Side-chain changes in a minibinder against a Reichenbachiella pyridoxamine 5'-phosphate oxidase family protein

The surface covered by the binder comprised a largely hydrophobic helix, the long loop that followed it, and a few neighboring strand residues. It belonged to a pyridoxamine 5'-phosphate oxidase family protein from Reichenbachiella sp., of which the sequence below may be a single domain. All structures and binding outcomes described here were computed, and none was measured.

Target sequence: MLGKLANDQIDNLLHGEKVGRLACQQDGMTYIVPVSYAYKGGQVYIHTSEGQKIEMMRMNPNVAFEVDRIMDMNNWQSAVLTGTYKELEGKEIEEAMLILTSRFMPFRTSETVPSKYGMEKIHFDQKPKTRSVVFKIEVLEKTGRYEKG

Starting binder sequence: DDERSFRVFADVFIFILRNMAPKSPRLREFLRDVVRQLDDRTFERLIRALERAGIDRRTLEVVYERLQ

In silico complex, binder last:
Amino acid sequence: MLGKLANDQIDNLLHGEKVGRLACQQDGMTYIVPVSYAYKGGQVYIHTSEGQKIEMMRMNPNVAFEVDRIMDMNNWQSAVLTGTYKELEGKEIEEAMLILTSRFMPFRTSETVPSKYGMEKIHFDQKPKTRSVVFKIEVLEKTGRYEKG
Amino acid sequence: DDERSFRVFADVFIFILRNMAPKSPRLREFLRDVVRQLDDRTFERLIRALERAGIDRRTLEVVYERLQ
């Protein structure tokens, strides 16, 4: 059976996956790459390195983003989002980093160890050595399709 | 997979630690909470990632508390 996903089914797919395909375009040149992402509040958040895709999206912020879950040839879901690239700064980058950390945090133990050491002993005043970009996709449209055998 | 998810987690953790935590008490508290919740194996992997990234020893000593 082939069909269209309802909006809540699209949201479930996006919440359940960790890798999507980002498509960007500038002057007729199309670029598609896999990226790790987090989905929250109807928006897509990505932390990645500088490079061609970032340069392209700075020039043309219109993007597409695809996520799928393929169990086999007759059982799959796919969602395509269209939206705009927004490079984040300030408080927005803080929120994005919390979202990304929470999404990718490894499996948690049920036990926690009390600590007498606070993070106050840590010197956090270190300058970045890597060039990273944090951005979101402001989602405009969502479509989804499926097959169920 | 587990390895890919860990690498994303570690990269984001390092980024917060280096660039944002000095200016954000909220992010510092968040990082403390994260460290407290890691199992021993994952904590050890994180320590090694921090060392490879060049995070100073004093920072590592606080994160190491779970190994004590």

The binder had 68 residues in four helices. In the starting model, helix 1 lay against target residues including Met97, Thr101 and Phe104, helix 2 met Leu98 and Met105, and helix 4 reached the loop around Ile122. Each mutant was made from, and compared with, the best design up to that point, called the working design.

Mutant 1. According to the structural model, R18F, A21M and L27R together decreased binding. Binder Arg18 and Ala21, in helix 1, had respectively grazed target Gln126 and rested on Phe124, while Leu27 in helix 2 had lain against target Glu94 and Leu98. The mutant could not be placed reliably, so the loss could not be traced to one change.

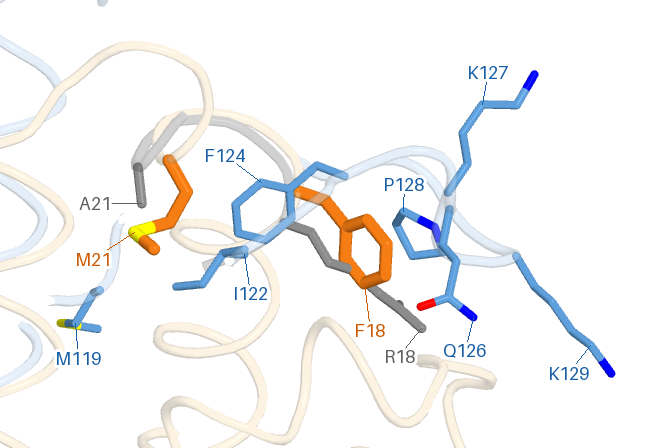
R18F and A21M near target Phe124, Gln126 and Pro128, with old side chains in gray, new ones in orange and target residues in blue. In every panel, a dashed line is a polar contact in that particular model; a bond that most other predictions lack is treated as absent in the text.

Mutant 2. F15Y with A21K yielded a binder predicted to grip about as firmly as the working design. In helix 1, Tyr15 kept the phenylalanine's contacts with target His47, Met97 and Ser132 and added Ile93 and Val134. The binder shifted, however, and its positions 21, 22 and 28 left target Phe124. Gains and losses may have canceled, and neither change was kept.

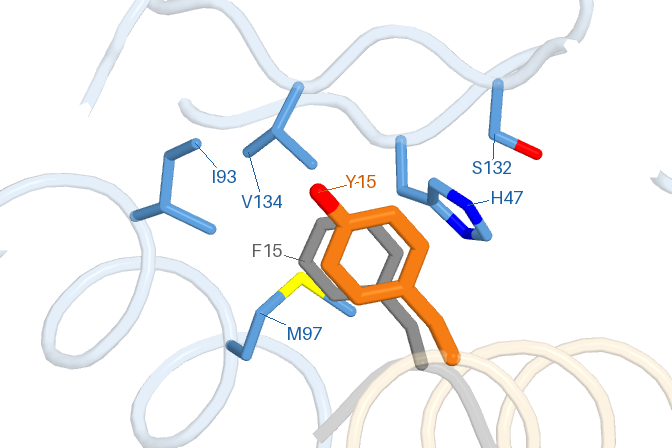
F15Y among target His47, Ile93, Met97, Ser132 and Val134, with the old binder laid onto the new pose.

Mutant 3. The predicted outcome of S5H, F6Y and I55F was a loss of engagement. In helix 1, Ser5 had hydrogen-bonded to target Lys18 and Phe6 had brushed Pro106, while Ile55 in a binder loop had only skimmed target Gln126. Every replacement was larger, so crowding was possible, but the model gave no dependable pose in which to check.

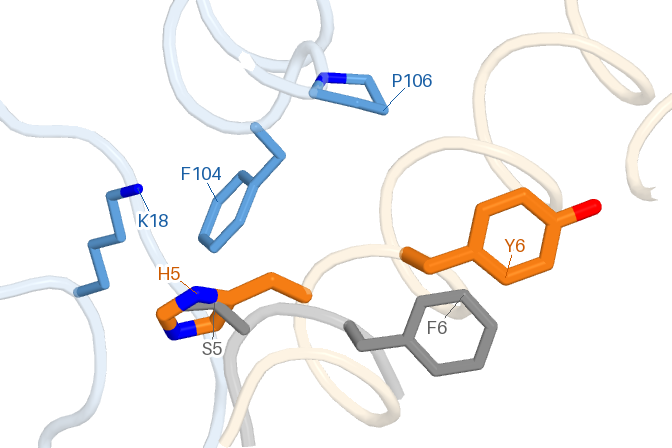
S5H and F6Y beside target Lys18, Phe104 and Pro106.

Mutant 4. In the model, D56N left binding essentially unaffected. Asp56, in the loop before helix 4, had formed a hydrogen bond with target Gln126, which the neutral asparagine only grazed. That bond apparently contributed little, and the working design was retained.

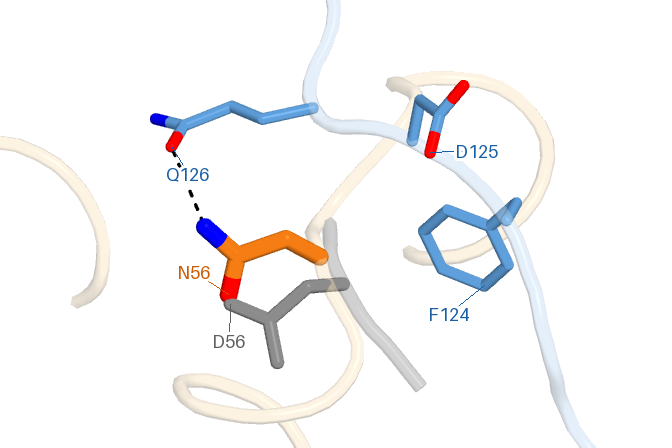
D56N near target Phe124, Asp125 and Gln126, with the old binder laid onto the new pose.

Mutant 5. L27H gave a binder expected to hold the target less firmly, and its placement was uncertain. Because this was the only change, the loss could be assigned to position 27. The rigid, polar ring probably fitted poorly where the leucine had nestled against target Glu94 and Leu98.

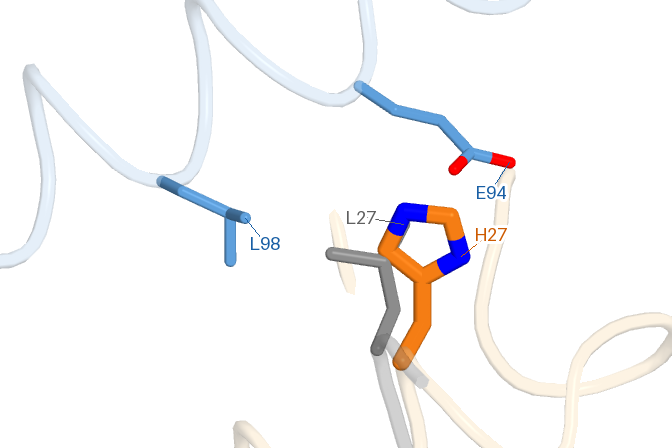
L27H beside target Glu94 and Leu98, with the mutant laid onto the earlier design's pose.

Mutant 6. The computed outcome of L27N, R32N and L38F was no appreciable change. In helix 2 of the shifted binder, Asn27 exchanged nonpolar contacts for a hydrogen bond to target Glu94, and position 32 lost its contacts with Gly118 and Met119 and its salt bridge to Glu120. Phe38, in the following loop, settled on target Pro106, which the leucine had scarcely reached. A small polar residue was thus tolerated at position 27 in this combination, which was not kept.

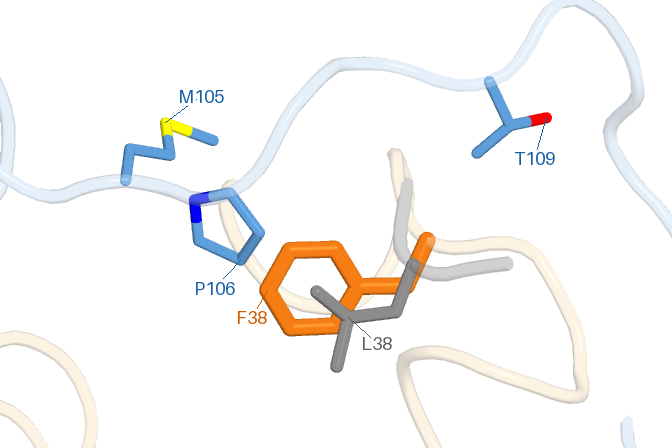
L38F near target Met105, Pro106 and Thr109.

Mutant 7. According to the model, D2N with L27M greatly increased binding. Position 2, at the start of helix 1, made no lasting contact in either form, and Met27 met the same target residues as the leucine, Glu94 and Leu98. The contacts did not explain so large a gain, although flexible methionine may have fitted this surface more closely. This mutant became the working design.

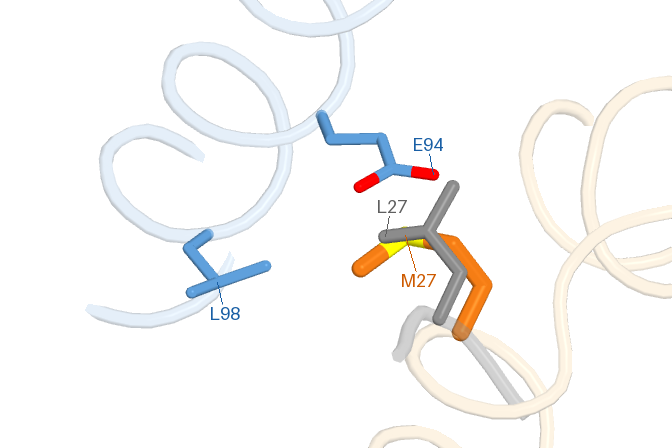
L27M against target Glu94 and Leu98.

Mutant 8. V62I and R66K produced a binder with much the same predicted grip as the working design. In helix 4, Val62 had touched target Gly118 and Ile122, and Arg66 had touched Met119. Neither replacement held a stable contact, suggesting that these interactions were dispensable. The changes were set aside.

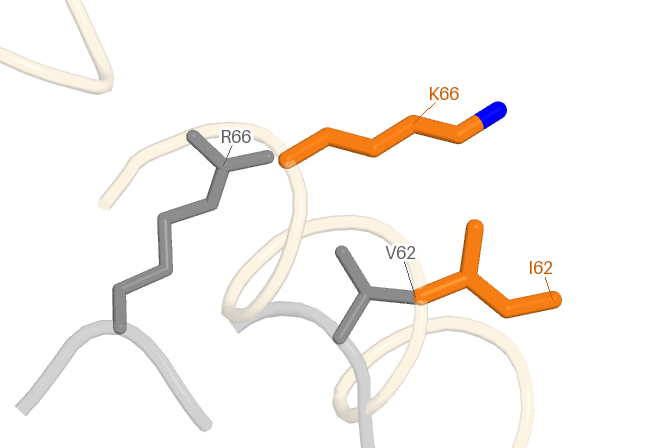
V62I and R66K, with the old binder laid onto the new pose and no target residue close enough to be drawn.

Mutant 9. The modelled outcome of V34W with R36M was a large loss. In helix 2, Val34 had rested on target Met105 and Arg36 on Val113. Tryptophan may have been too bulky for the valine's place, or the arginine may have been needed. With both changed and no credible pose, the cause remained open.

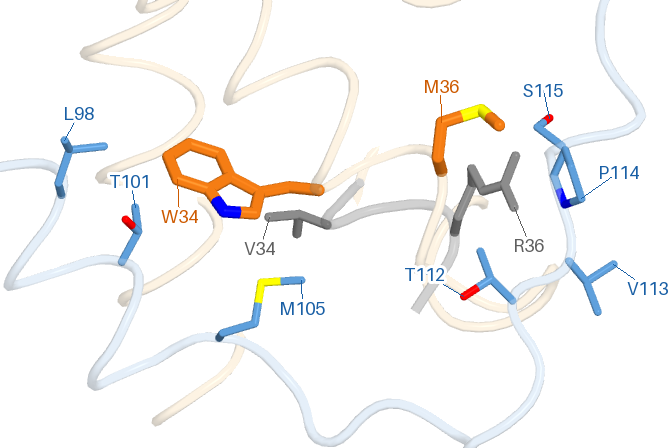
V34W and R36M near target Thr101, Met105 and Val113.

Mutant 10. The structural model indicated that S5N left binding about the same. Near the start of helix 1, Asn5 preserved the hydrogen bond to target Lys18, and its longer side chain also lay against Phe104 and bonded to that residue's backbone. These additions brought no clear predicted benefit, and the change was not adopted here.

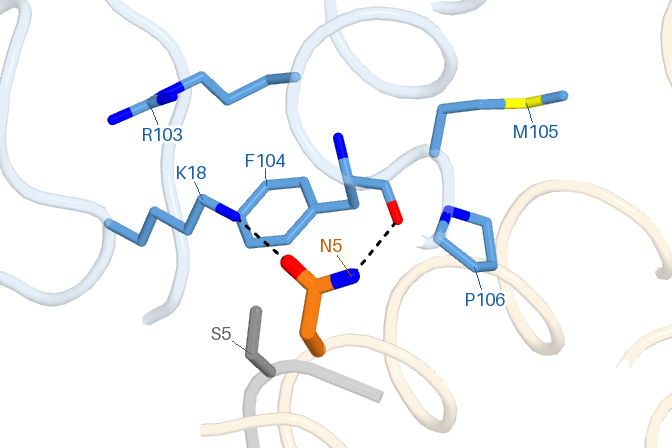
S5N beside target Lys18 and Phe104.

Mutant 11. Q37M with E65R yielded a binder computed to grip about as firmly as the working design. At the end of helix 2, Met37 kept the glutamine's contact with target Met105 and added Arg108. Position 65 in helix 4 stayed at the fringe of target Tyr117, which may explain why reversing its charge was tolerated. Neither change was retained.

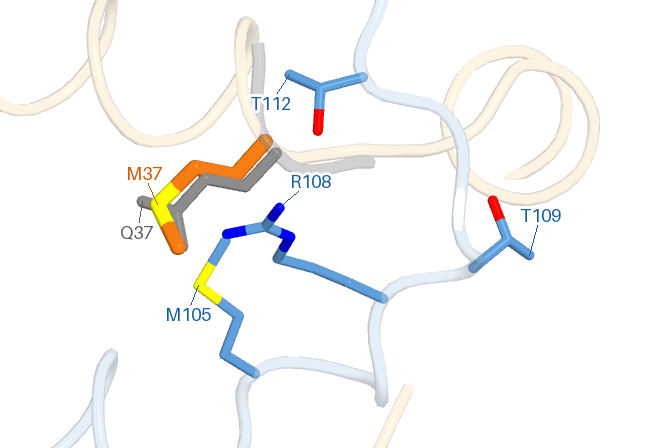
Q37M near target Met105, Arg108 and Thr109.

Mutant 12. The predicted outcome of M20A with R36M was a large loss. In helix 1, Met20 had spanned target Ile93, Glu94 and Met97, whereas the short alanine reached only Met97, probably leaving a gap. Binder position 36 moved from target Val113 to Tyr117. R36M had also been part of the steep predicted decline in mutant 9, which made it a suspect, but neither change was tested alone.

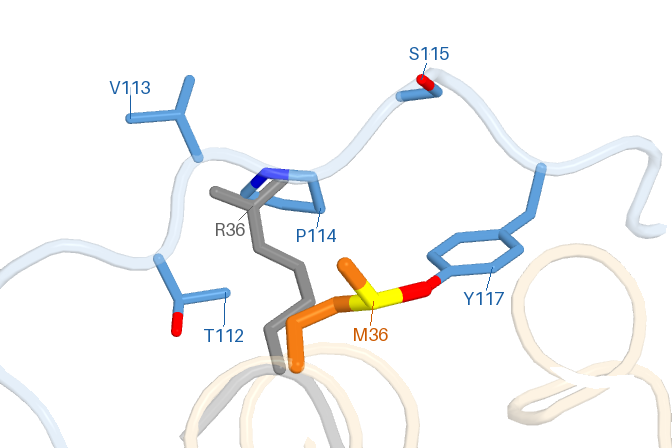
R36M near target Val113 and Tyr117.

Mutant 13. According to the model, M27L with T42D decreased binding. The restored Leu27 still met target Glu94 and Leu98, and Asp42 in helix 3 still met Pro106, but a hydrogen bond from binder Ser24 to target Glu94 disappeared. The result agreed with a preference for methionine at position 27, although a charge beside the nonpolar proline could also have been costly.

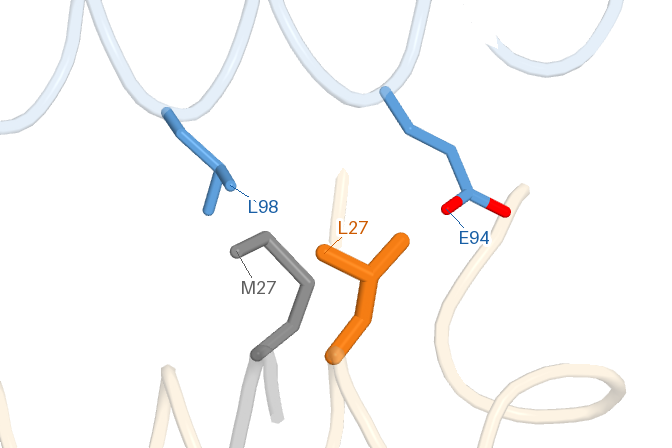
M27L against target Glu94 and Leu98.

Mutant 14. D39S gave a binder expected to hold the target about as firmly as the working design. Neither residue at this position, in the loop before helix 3, made a persistent target contact, which was consistent with the charge mattering little. Asp39 was retained.

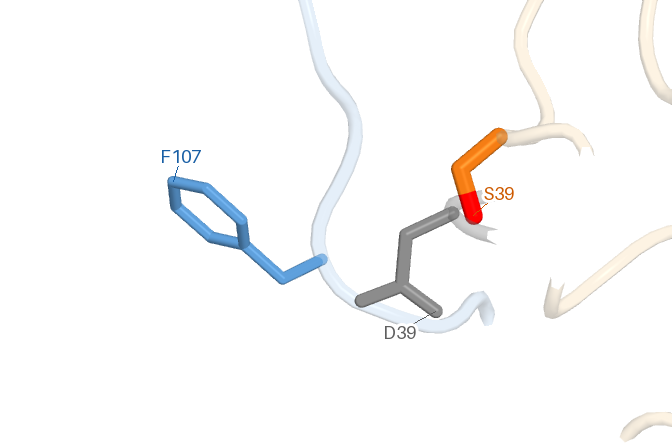
D39S near target Phe107.

Mutant 15. The computed outcome of S5N, T42Q and T59L was an improvement. Asn5 repeated its interactions with target Lys18 and Phe104. Gln42 stayed on target Pro106 and, being longer than threonine, could hydrogen-bond to the Phe107 backbone. Position 59 in helix 4 left target Ile122, and the binder shifted, bringing its Leu38 onto target Pro106. Since S5N alone had been neutral, the gain probably required at least one of the other changes. All three passed into the working design.

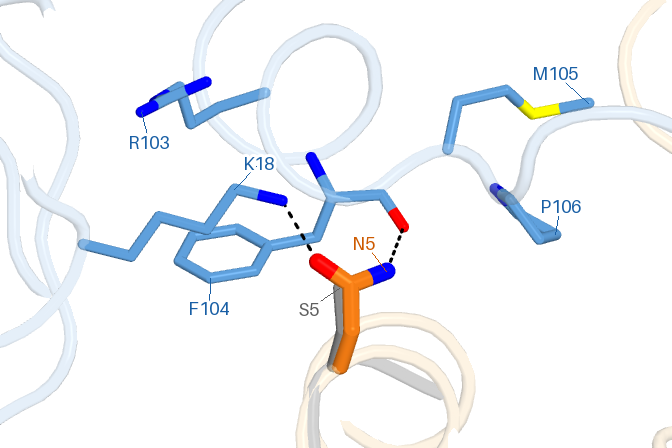
S5N beside target Lys18 and Phe104, with the old binder laid onto the new pose.

Mutant 16. In the model, R18N with F30H left binding largely unaffected. The shorter Asn18 of the binder only brushed target Lys129, on which the arginine had rested. In helix 2, His30 kept the phenylalanine's contacts with target Leu98 and Thr101 and added a hydrogen bond to Thr101. A polar ring seemed acceptable here, perhaps because it had a partner, but the changes were not kept.

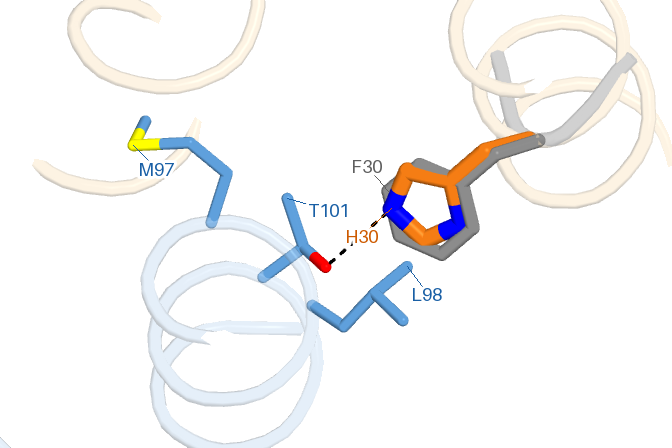
F30H against target Leu98 and Thr101.

Mutant 17. F15L yielded a binder predicted to grip about as firmly as the working design. The smaller leucine stayed on target Met97 and Ser132 but gave up His47, Ile93 and Val134, and binder Asn5 lost its hydrogen bonds. Binder Val8 and Asp11 came into contact with target His47, which may have compensated. Phe15 was retained.

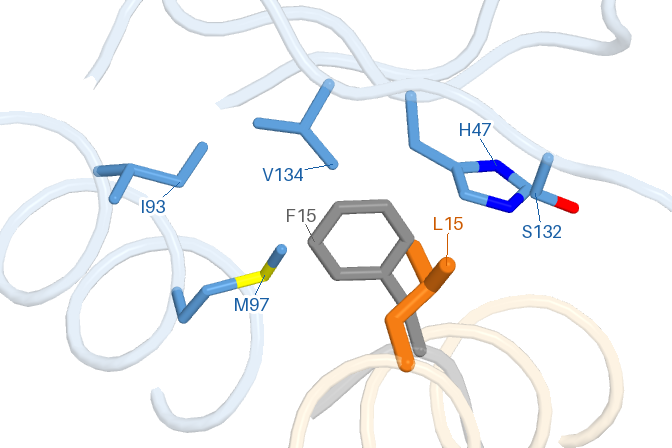
F15L among target His47, Ile93, Met97, Ser132 and Val134.

Mutant 18. The modelled outcome of V12L was an improvement. In the middle of helix 1, Leu12 kept the valine's contacts with target His47, Met97 and Leu100 and exchanged Thr101 for Phe104. The longer side chain probably filled this mostly hydrophobic site more completely. As the sole change, it accounted for the predicted gain and was kept.

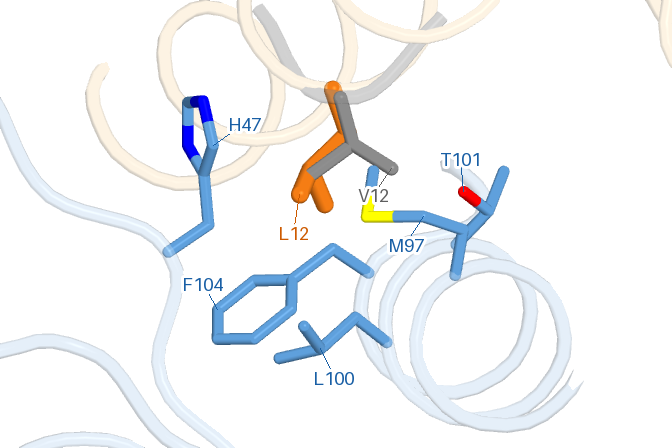
V12L among target His47, Met97, Leu100, Thr101 and Phe104.

The best design overall was mutant 18, which carried D2N, S5N, V12L, L27M, T42Q and T59L. It was predicted to bind far better than the starting design, and its interface was modelled with confidence.

Final binder sequence: DNERNFRVFADLFIFILRNMAPKSPRMREFLRDVVRQLDDRQFERLIRALERAGIDRRLLEVVYERLQ

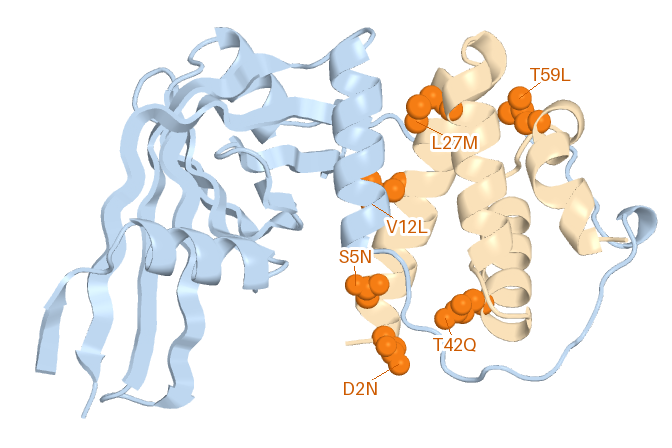
The final complex, with the target in pale blue, the binder in pale orange and the side chains that differ from the start as orange spheres.

Overall, the predictions favored a nonpolar binder face along the target surface from Ile93 to Pro106. Binder Phe9, Leu12, Phe15, Ile16 and Met20 formed its center, with Met27, Phe30 and Val34 alongside. The clearest preference was for leucine over valine at position 12, facing target Met97, Leu100 and Phe104. Methionine was present at position 27 in all the best designs, although its contribution was never isolated. Position 15 accepted phenylalanine, leucine or, with a second change, tyrosine, and position 30 tolerated a hydrogen-bonding ring.

At the rim, the favored design used neutral amides, binder Asn5 and Gln42, to reach the target backbone at Phe104 and Phe107. In its model, binder Ser24 and Arg26 also paired with target Glu94, Asp39 bonded to Thr109, and helices 3 and 4 covered Ile122 and Phe124. Added contacts were not always rewarded, and those of binder positions 56, 62 and 66 appeared expendable. The predictions argued directly against histidine at position 27. From combined changes only, they also cautioned against arginine there, larger rings at positions 5, 6 and 55, tryptophan at 34, aspartate at 42, shortening Met20 and replacing Arg36 with methionine.